# Side-chain choices in a minibinder against bacterial thioredoxin peroxidase

The surface that this minibinder covered on its target, a bacterial thioredoxin peroxidase, had three parts: a largely nonpolar patch of strand and loop residues, a helix with acidic side chains beside hydrophobic ones, and a strand edge available for backbone hydrogen bonds. The 89-residue binder met them with its first helix, several strands and adjoining loops. All structures and binding effects described here were computed, and none was measured.

Target sequence: MVPGNPLTFVCPSEILAHHHRVAQFSEKGVELVGISVDSKFTHNGWRNTAVNDGGIGDIDFPLVADMNHEIMEAYGIVHPDGVALRASFLIDENFDVRHQVVNDLPLGRNVDEMLRMVDALDFHTAHGEVCPAGWNKGDEGMKDTPEGVADYLSKHADEL

Starting binder sequence: LSYRELYRNLLELLFKMDDDDNEITFENEGRTFTLTKVVEETDEYILRTYTVVDEDGDSVTLYIERPRDGSRVTMSVEGDGKRYTLRFR

The predicted pose of the binder on its target:
């Protein structure tokens, strides 16, 4: 599950970037949910506005209204001005946050990084190994022991 | 339905529920779901409890608790006799 706070304003680029990747998330067993402080009326207005007119069109994942700001407060992403930061959270089946991105308002997120982190979590779950810095799907992992760290670094330190 | 599927429907239903509603029913993929909201306010906290129930009687509950003392809002989800609190690992 990858909830994110899509926007406090109409900012279609991030919402559309997630929409275009819904199938990739679903193939990996991840359900996307968008959350914003805007009303369900505002969300419906965005969906009913074409992309060429600055809306988001008909998107394939839900947008949940956080009207009481309680969800963004629980996730710790409240900007001092009272709006939500641009954030995404990878949450596992035990309701544990395994990865998060929290960006300041001017900085849009890279949705492909969340896909990479889903793959990394899947690898860790399957093999019991750490995904080291810069890990991509297909790379070897690292055993979480002093010996495993030394072995990994002896092979890969210069490539980091 | 599974815990994951019920939780997804709960989140989707939060989008559809008006602030003044305490119960809504909707159909998704040929199944009927009921979302119920209960708000408890005390001198110590405000607790919002959202429960989705499917036709088979399986349920998932989301708890959102805002302490009045300024402590962090917490979220917990409960299903199949297990309760998990949102945690940052």
């Amino acid at each position: 599950m990858v909830p994110g706070n899509p926007l406090t304003f109409v900012c279609p680029s991030e919402i559309l970037a997630h929409h275009h990747r819904v199938a990739q998330f679903s193939e990996k067993g991840v359900e996307l949910v968008g959350i914003s402080v805007d009303s369900k009326f505002t969300h419906n207005g965005w969906r009913n506005t074409a992309v060429n007119d600055g809306g988001i069109g008909d998107i394939d994942f839900p947008l949940v209204a956080d009207m009481n700001h309680e969800i963004m407060e629980a996730y710790g992403i409240v900007h001092p001005d009272g709006v939500a930061l641009r954030a995404s959270f990878l949450i596992d089946e035990n309701f544990d946050v395994r990865h998060q991105v929290v960006n300041d308002l001017p900085l849009g997120r890279n949705v492909d990084e969340m896909l990479r982190m889903v793959d990394a979590l899947d690898f860790h779950t399957a093999h019991g190994e750490v995904c080291p810095a810069g890990w991509n799907k297909g790379d070897e992992g690292m055993k979480d022991t002093p010996e495993g760290v030394a072995d990994y670094l002896s092979k890969h330190a210069d490539e980091l | 339905l599974s815990y994951r599927e019920l939780y997804r429907n709960l989140l989707e239903l939060l989008f559809k529920m008006d602030d003044d509603d305490n119960e809504i029913t909707f159909e998704n993929e040929g199944r009927t779901f009921t979302l119920t909201k209960v708000v408890e306010e005390t001198d110590e906290y405000i607790l919002r409890t959202y429960t989705v129930v499917d036709e088979d009687g399986d349920s998932v509950t989301l708890y959102i608790e805002r302490p009045r003392d300024g402590s962090r809002v917490t979220m917990s989800v409960e299903g199949d006799g297990k309760r998990y609190t949102l945690r940052f690992r």

In the starting model, the binder's first helix lay across target Val33, Pro62 and Val64. Binder Arg48, Ile64, Arg66 and Val73 gathered around Glu70 of the target helix. The binder's C-terminal tail paired with the backbone of target Phe95 and Val97 and rested against the target aromatics Tyr75, Phe89 and Phe95.

Each variant was compared with its parent, the best design up to that point, and its mutations were carried forward only if it ranked higher.

## 1. Arg72Leu+Phe88Leu

Arg72Leu+Phe88Leu was computed to be unfavorable. In the parent, binder loop residue Arg72 donated a hydrogen bond to the backbone of target Ala74, while Phe88 in the binder's tail nestled among target Tyr75, Phe89 and Val97. The variant could not be placed reliably on the target, so its contacts were unknown. A leucine side chain cannot donate a hydrogen bond and offers less surface than phenylalanine, so either mutation could have been responsible.

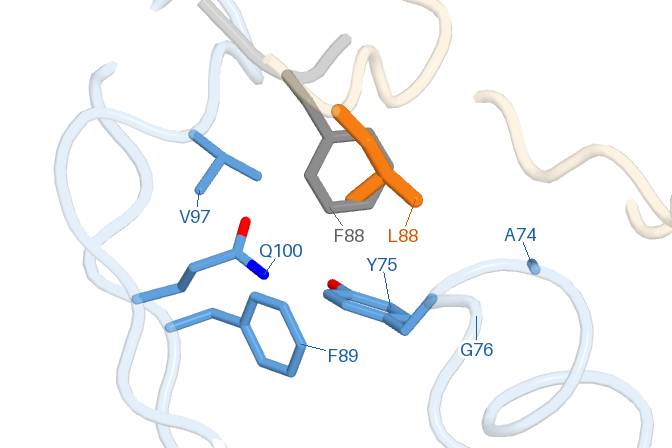
Binder Phe88Leu near target Tyr75, Phe89 and Val97, with the old side chain in gray, the new one in orange and target residues in blue. In every panel, a dashed line is a polar contact in that particular model; only those that persist from model to model count as bonds in the text.

## 2. Phe15Ser

With Phe15Ser the modelled interface improved, and this variant became the parent. Serine, in the binder's first helix, contacted target Leu63 and Val64 just as phenylalanine had. Elsewhere, binder Glu12 left target Pro62, and binder Arg89 lost its salt bridge to target Asp96. These contacts did not explain the gain, although a small side chain may have fitted more comfortably than a bulky ring.

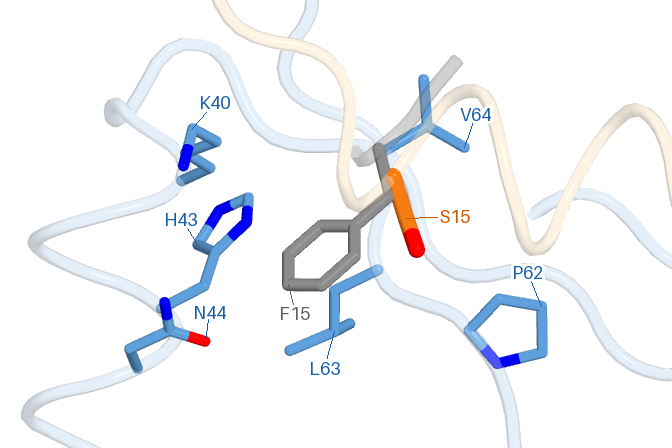
Binder Phe15Ser beside target Lys40, Pro62, Leu63 and Val64.

## 3. Ile64Arg+Val73Lys

Ile64Arg+Val73Lys brought a large predicted loss. Ile64, on the binder's fourth strand, had leaned against target Glu70, and binder loop residue Val73 had covered target Glu70, Glu73 and Ala74. No dependable arrangement of the new complex emerged. Positive charges might seem suited to these glutamates, but binder Arg48 and Arg66 already paired with them. The long, charged replacements plausibly crowded that network and removed compact nonpolar packing.

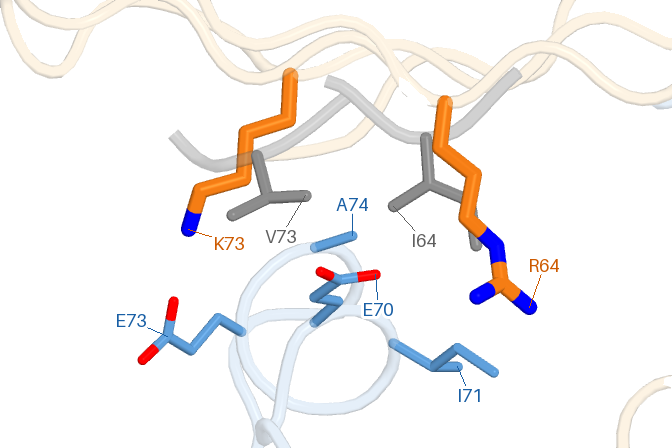
Binder Ile64Arg+Val73Lys facing target Glu70, Ile71, Glu73 and Ala74.

## 4. Leu86Asn

The modelled interface deteriorated with Leu86Asn. Both residues, at this position in the binder's tail, touched target Tyr75 and Phe95. Asparagine is close to leucine in shape, but its amide gives up favorable interactions with water when buried against aromatic rings, which was the likely cost. Binder Phe88 gained contact with target Gln100 and binder Arg89 regained its salt bridge to target Asp96, without making up the difference.

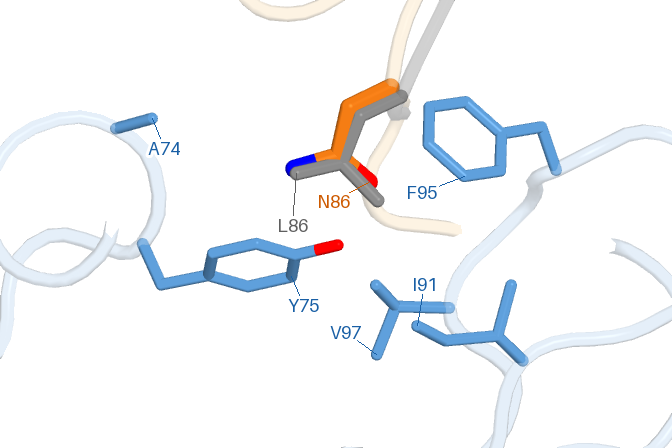
Binder Leu86Asn among target Ala74, Tyr75, Phe95 and Val97.

## 5. Ile64His+Val73Met

Ile64His+Val73Met was computed to be strongly unfavorable. The parent's two β-branched side chains had both rested on target Glu70, with binder Val73 also reaching target Glu73 and Ala74. The variant's position on the target was too uncertain for contacts to be read. Because these replacements are usually uncharged, the result suggested that shape mattered here apart from charge, although the two positions were again not separated.

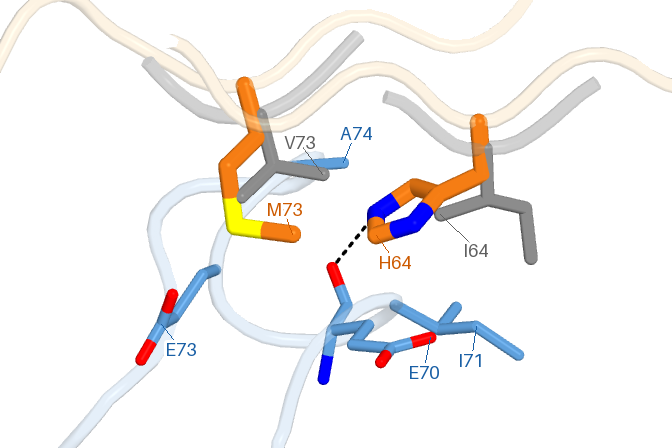
Binder Ile64His+Val73Met opposite target Glu70, Ile71, Glu73 and Ala74.

## 6. Tyr3Phe+Met75Leu

Tyr3Phe+Met75Leu left predicted binding about the same, and the parent was kept. In the binder's first helix, Tyr3 had touched target Met1 and Val2, whereas phenylalanine found no lasting partner. On the binder's fifth strand, Leu75 kept methionine's contacts with target Ala74 and Tyr75 but no longer reached target Ile71 or Phe95. Binder Arg89 again paired with target Asp96. The lost contacts appeared to be either dispensable or offset.

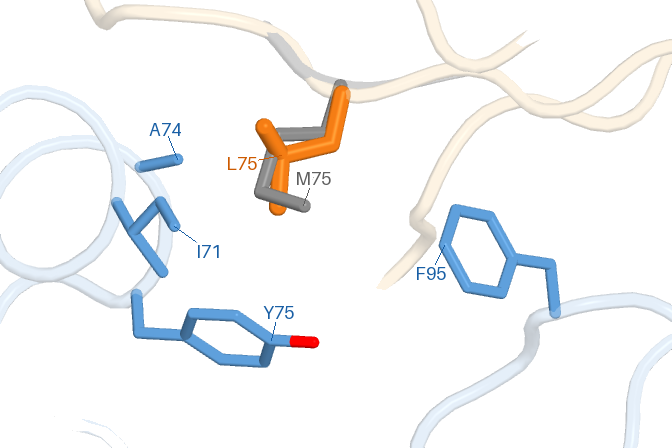
Binder Met75Leu with target Ile71, Ala74, Tyr75 and Phe95.

## 7. Val73Asn+Arg87Glu

A large predicted loss followed Val73Asn+Arg87Glu. Binder Asn73 kept valine's packing against target Glu73 and Ala74, and formed hydrogen bonds to target Glu73 and the backbone of target Glu70. In the binder's tail, Glu87 preserved the backbone pairing with target Phe95 and Val97 but lost arginine's packing and salt bridge with target Asp96. Placing an acid near that aspartate and burying a polar amide were both plausible penalties. Added hydrogen bonds did not ensure a better design.

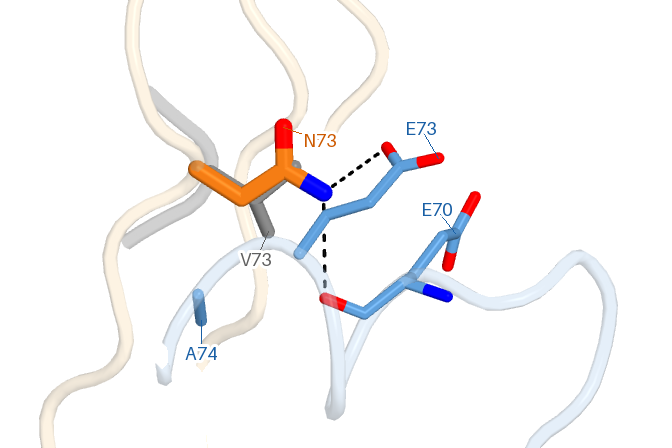
Binder Val73Asn next to target Glu70, Glu73 and Ala74.

## 8. Leu14Ile

Leu14Ile was computed to be unfavorable. Leu14 had extended from the binder's first helix to target Val64, but isoleucine made no consistent contact with the target. Isoleucine branches closer to the backbone, which probably put its bulk in the wrong place and may have suited the helix less well. Contacts gained between binder Tyr84 and target Phe95, and between binder Arg89 and target Asp96, did not compensate.

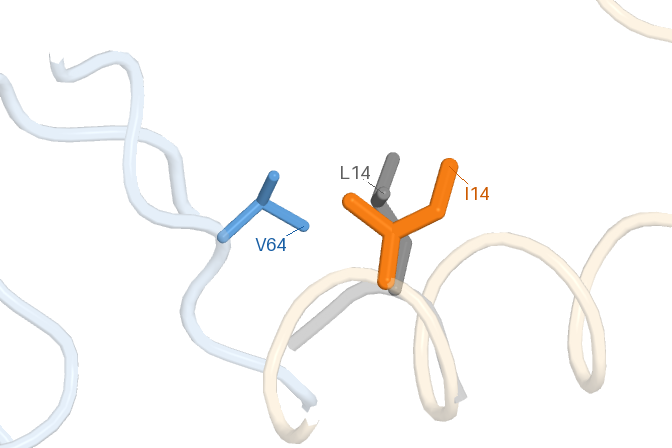
Binder Leu14Ile with target Val64.

## 9. Val73Tyr+Val77Leu

With Val73Tyr+Val77Leu the modelled interface deteriorated. Both larger residues kept their predecessors' partners: binder Tyr73 lay on target Glu70, Glu73 and Ala74, and Leu77, on the binder's fifth strand, met target Phe95. Around them, binder Arg66 lost its salt bridge to target Glu70 and its hydrogen bond to the backbone of target Asn68, and binder Leu14 left target Val64. The extra bulk seemed to disturb neighboring interactions, despite gains that included a hydrogen bond from binder Tyr50 to target Glu70.

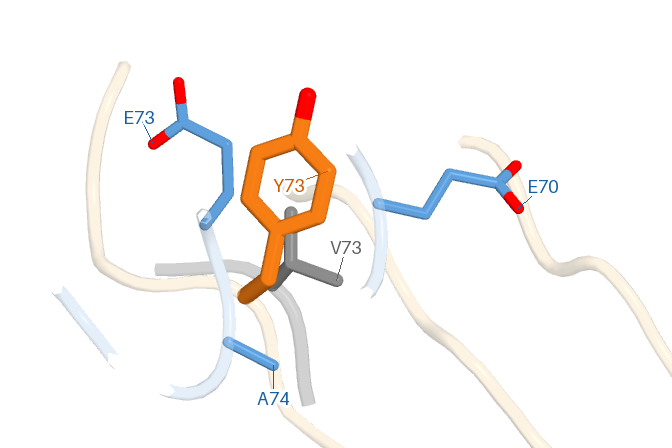
Binder Val73Tyr alongside target Glu70, Glu73 and Ala74.

## 10. Leu14Gln

Leu14Gln gave a predicted loss. Where leucine in the binder's first helix had sat against target Val64, glutamine only grazed target Val64, Ala65 and Ile71. A polar amide was presumably a poor match for these nonpolar residues. Binder Tyr7, Glu12 and Ser15 picked up contacts, while binder Arg48 lost its packing against target Glu70.

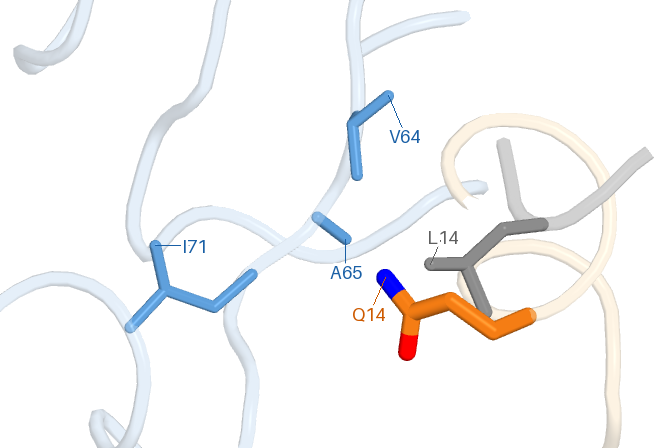
Binder Leu14Gln near target Val64, Ala65 and Ile71.

## 11. Lys16Leu+Tyr84Arg

Lys16Leu+Tyr84Arg was computed to be favorable, and both mutations joined Phe15Ser in the new parent. In the binder's first helix, Lys16 had only brushed target Lys40, whereas Leu16 formed a hydrogen bond to it through the binder backbone. On the binder's sixth strand, Arg84 gave up tyrosine's contact with target Met1, stayed against target Asn94 and added a hydrogen bond to the backbone of target Glu93. The salt bridge from binder Arg89 to target Asp96 also returned. Removing a positive charge near target Lys40 may have helped, as may the new arginine hydrogen bond, but neither mutation was tested alone.

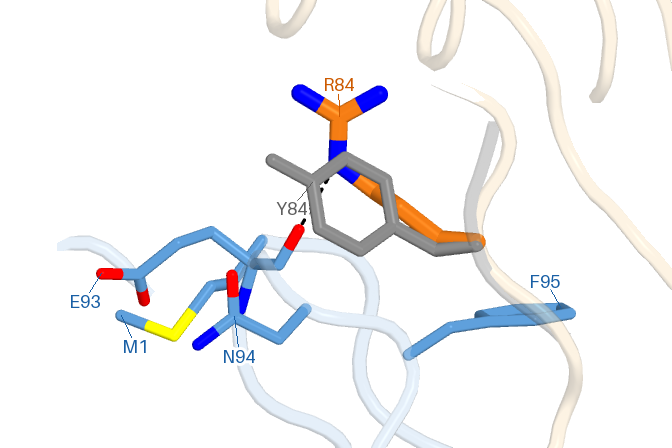
Binder Tyr84Arg beside target Met1, Glu93, Asn94 and Phe95.

## 12. Arg66His+Arg87Ser

The modelled interface deteriorated sharply with Arg66His+Arg87Ser. Arg66, on the binder's fourth strand, had formed salt bridges with target Glu70 and Glu73 and a hydrogen bond to the backbone of target Asn68. The shorter histidine scarcely reached the glutamates. Binder Ser87 retained the tail's backbone pairing and still touched target Asp96, but could not form the salt bridge. Lost charge pairing was the likely cause, with the share of each site unresolved.

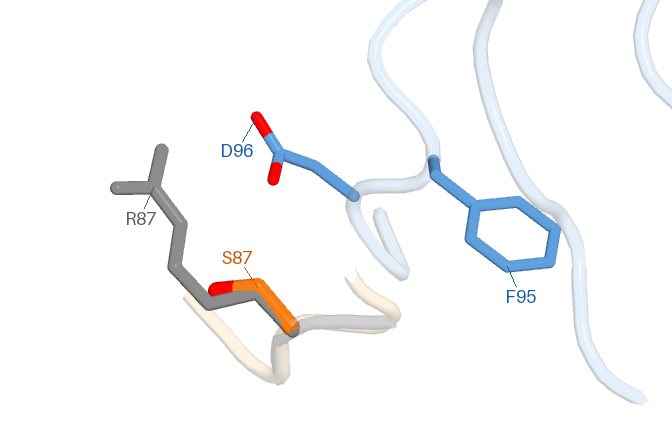
Binder Arg87Ser with target Phe95 and Asp96.

## 13. Tyr7Leu

Tyr7Leu was computed to be roughly neutral and was not carried forward from this variant. Tyr7, in the binder's first helix, had made only marginal contact with target Phe95, and leucine made none that persisted. Elsewhere, binder Arg89 came to rest against target Arg98. The aromatic ring apparently contributed little in this parent.

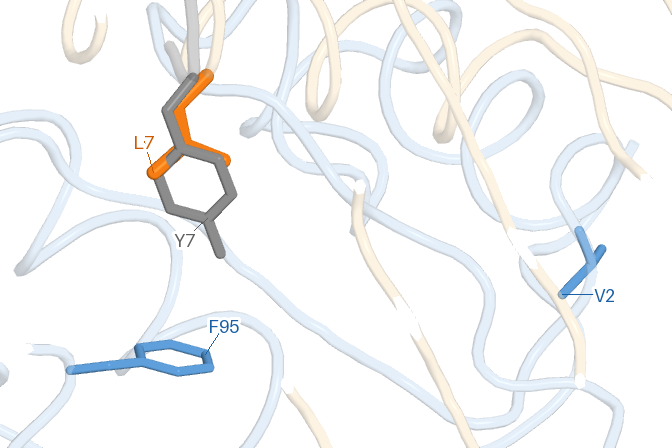
Binder Tyr7Leu with target Val2 and Phe95.

## 14. Tyr3Trp+Arg84Val

Tyr3Trp+Arg84Val produced a predicted loss. Binder Trp3 settled against target Glu93, which tyrosine had only skimmed. Binder Val84 contacted target Asn94 and Phe95 but lacked arginine's hydrogen bond to the backbone of target Glu93. That bond may have been worth more than the added packing, although a penalty from the bulky tryptophan could not be excluded.

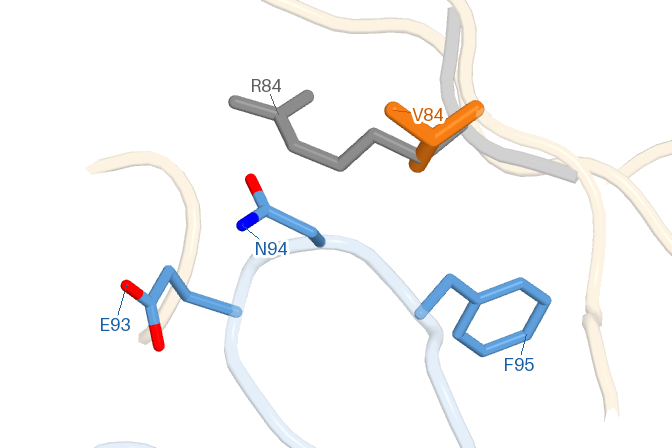
Binder Arg84Val next to target Glu93, Asn94 and Phe95.

## 15. Leu14Tyr

Predicted binding was essentially unchanged by Leu14Tyr, so the parent stayed. Tyrosine kept leucine's contact with target Val64, reached target Ile71 and formed a hydrogen bond to target Glu70. Binder Ser15 and Tyr50 also gained hydrogen bonds, but Ser15 lost its packing with target Pro62 and Val64, as did binder Arg8 with target Glu31. Gains and losses appeared to cancel. Of the replacements for binder Leu14, only tyrosine maintained full contact with target Val64, which may explain why it alone was tolerated.

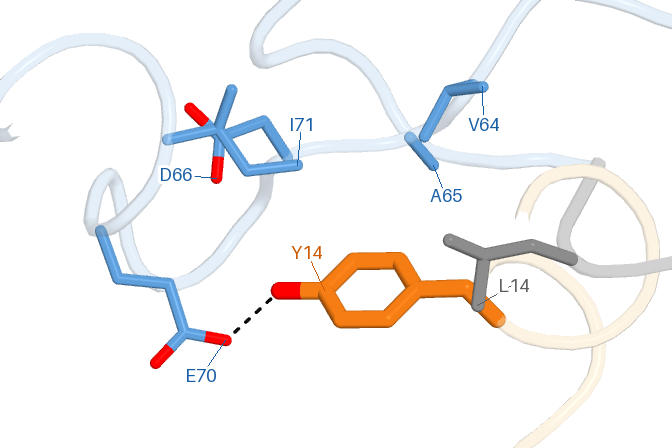
Binder Leu14Tyr among target Val64, Ala65, Glu70 and Ile71.

## 16. Tyr7Leu+Leu11Ile

Tyr7Leu+Leu11Ile yielded a predicted gain, and both mutations were kept. In the binder's first helix, Ile11 retained leucine's contact with target Val33 and also reached target Pro62, while binder Leu7 again gave up tyrosine's slight contact with target Phe95. Binder Leu86 additionally met target Ala74. Since Tyr7Leu alone had been neutral in the same parent, the gain pointed to Leu11Ile, at least in the presence of Leu7. Isoleucine's branching probably fitted this nonpolar patch better, even though the same exchange had been unfavorable at binder position 14.

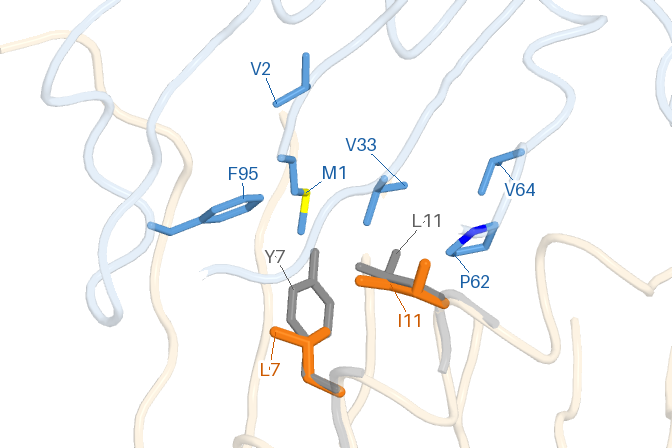
Binder Tyr7Leu+Leu11Ile with target Val33, Pro62, Val64 and Phe95.

## The resulting design

Variant 16 was the best design overall. It carried Tyr7Leu+Leu11Ile+Phe15Ser+Lys16Leu+Tyr84Arg, showed a large predicted gain over the starting binder and had a confidently modelled interface.

Final binder sequence: LSYRELLRNLIELLSLMDDDDNEITFENEGRTFTLTKVVEETDEYILRTYTVVDEDGDSVTLYIERPRDGSRVTMSVEGDGKRRTLRFR

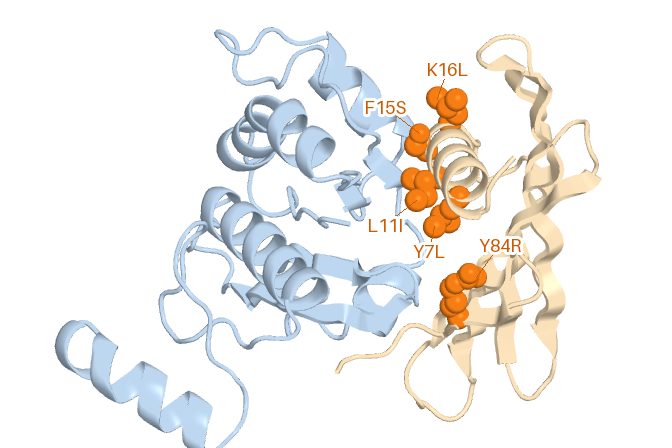
The whole final complex, with the target in pale blue, the binder in pale orange and the side chains that differ from the start as orange spheres.

## What the target wants from a binder

Over target Val33, Pro62 and Val64, the predictions favored a closely fitted binder helix: isoleucine at position 11, leucine or tyrosine at 14, and serine in preference to phenylalanine at 15. Replacements at binder position 14 that loosened contact with target Val64 were disfavored.

At the target's acidic helix, the predictions favored keeping binder Arg66, which paired with target Glu70 and Glu73, together with compact, nonpolar binder Ile64 and Val73. Every variant with a larger, polar or charged residue at binder position 73 fared worse, although each also carried a second mutation.

Along the target's strand edge and aromatic cluster, the best models kept the tail's backbone pairing, hydrophobic binder Leu86 and Phe88, and binder Arg87 opposite target Asp96. Binder Arg84, bonded to the backbone of target Glu93, was favored jointly with uncharged binder Leu16 near target Lys40.

Overall, the predictions argued against placing polar amides on the nonpolar patches, crowding the acidic helix or removing arginines that paired with target carboxylates, even when such changes created new contacts elsewhere.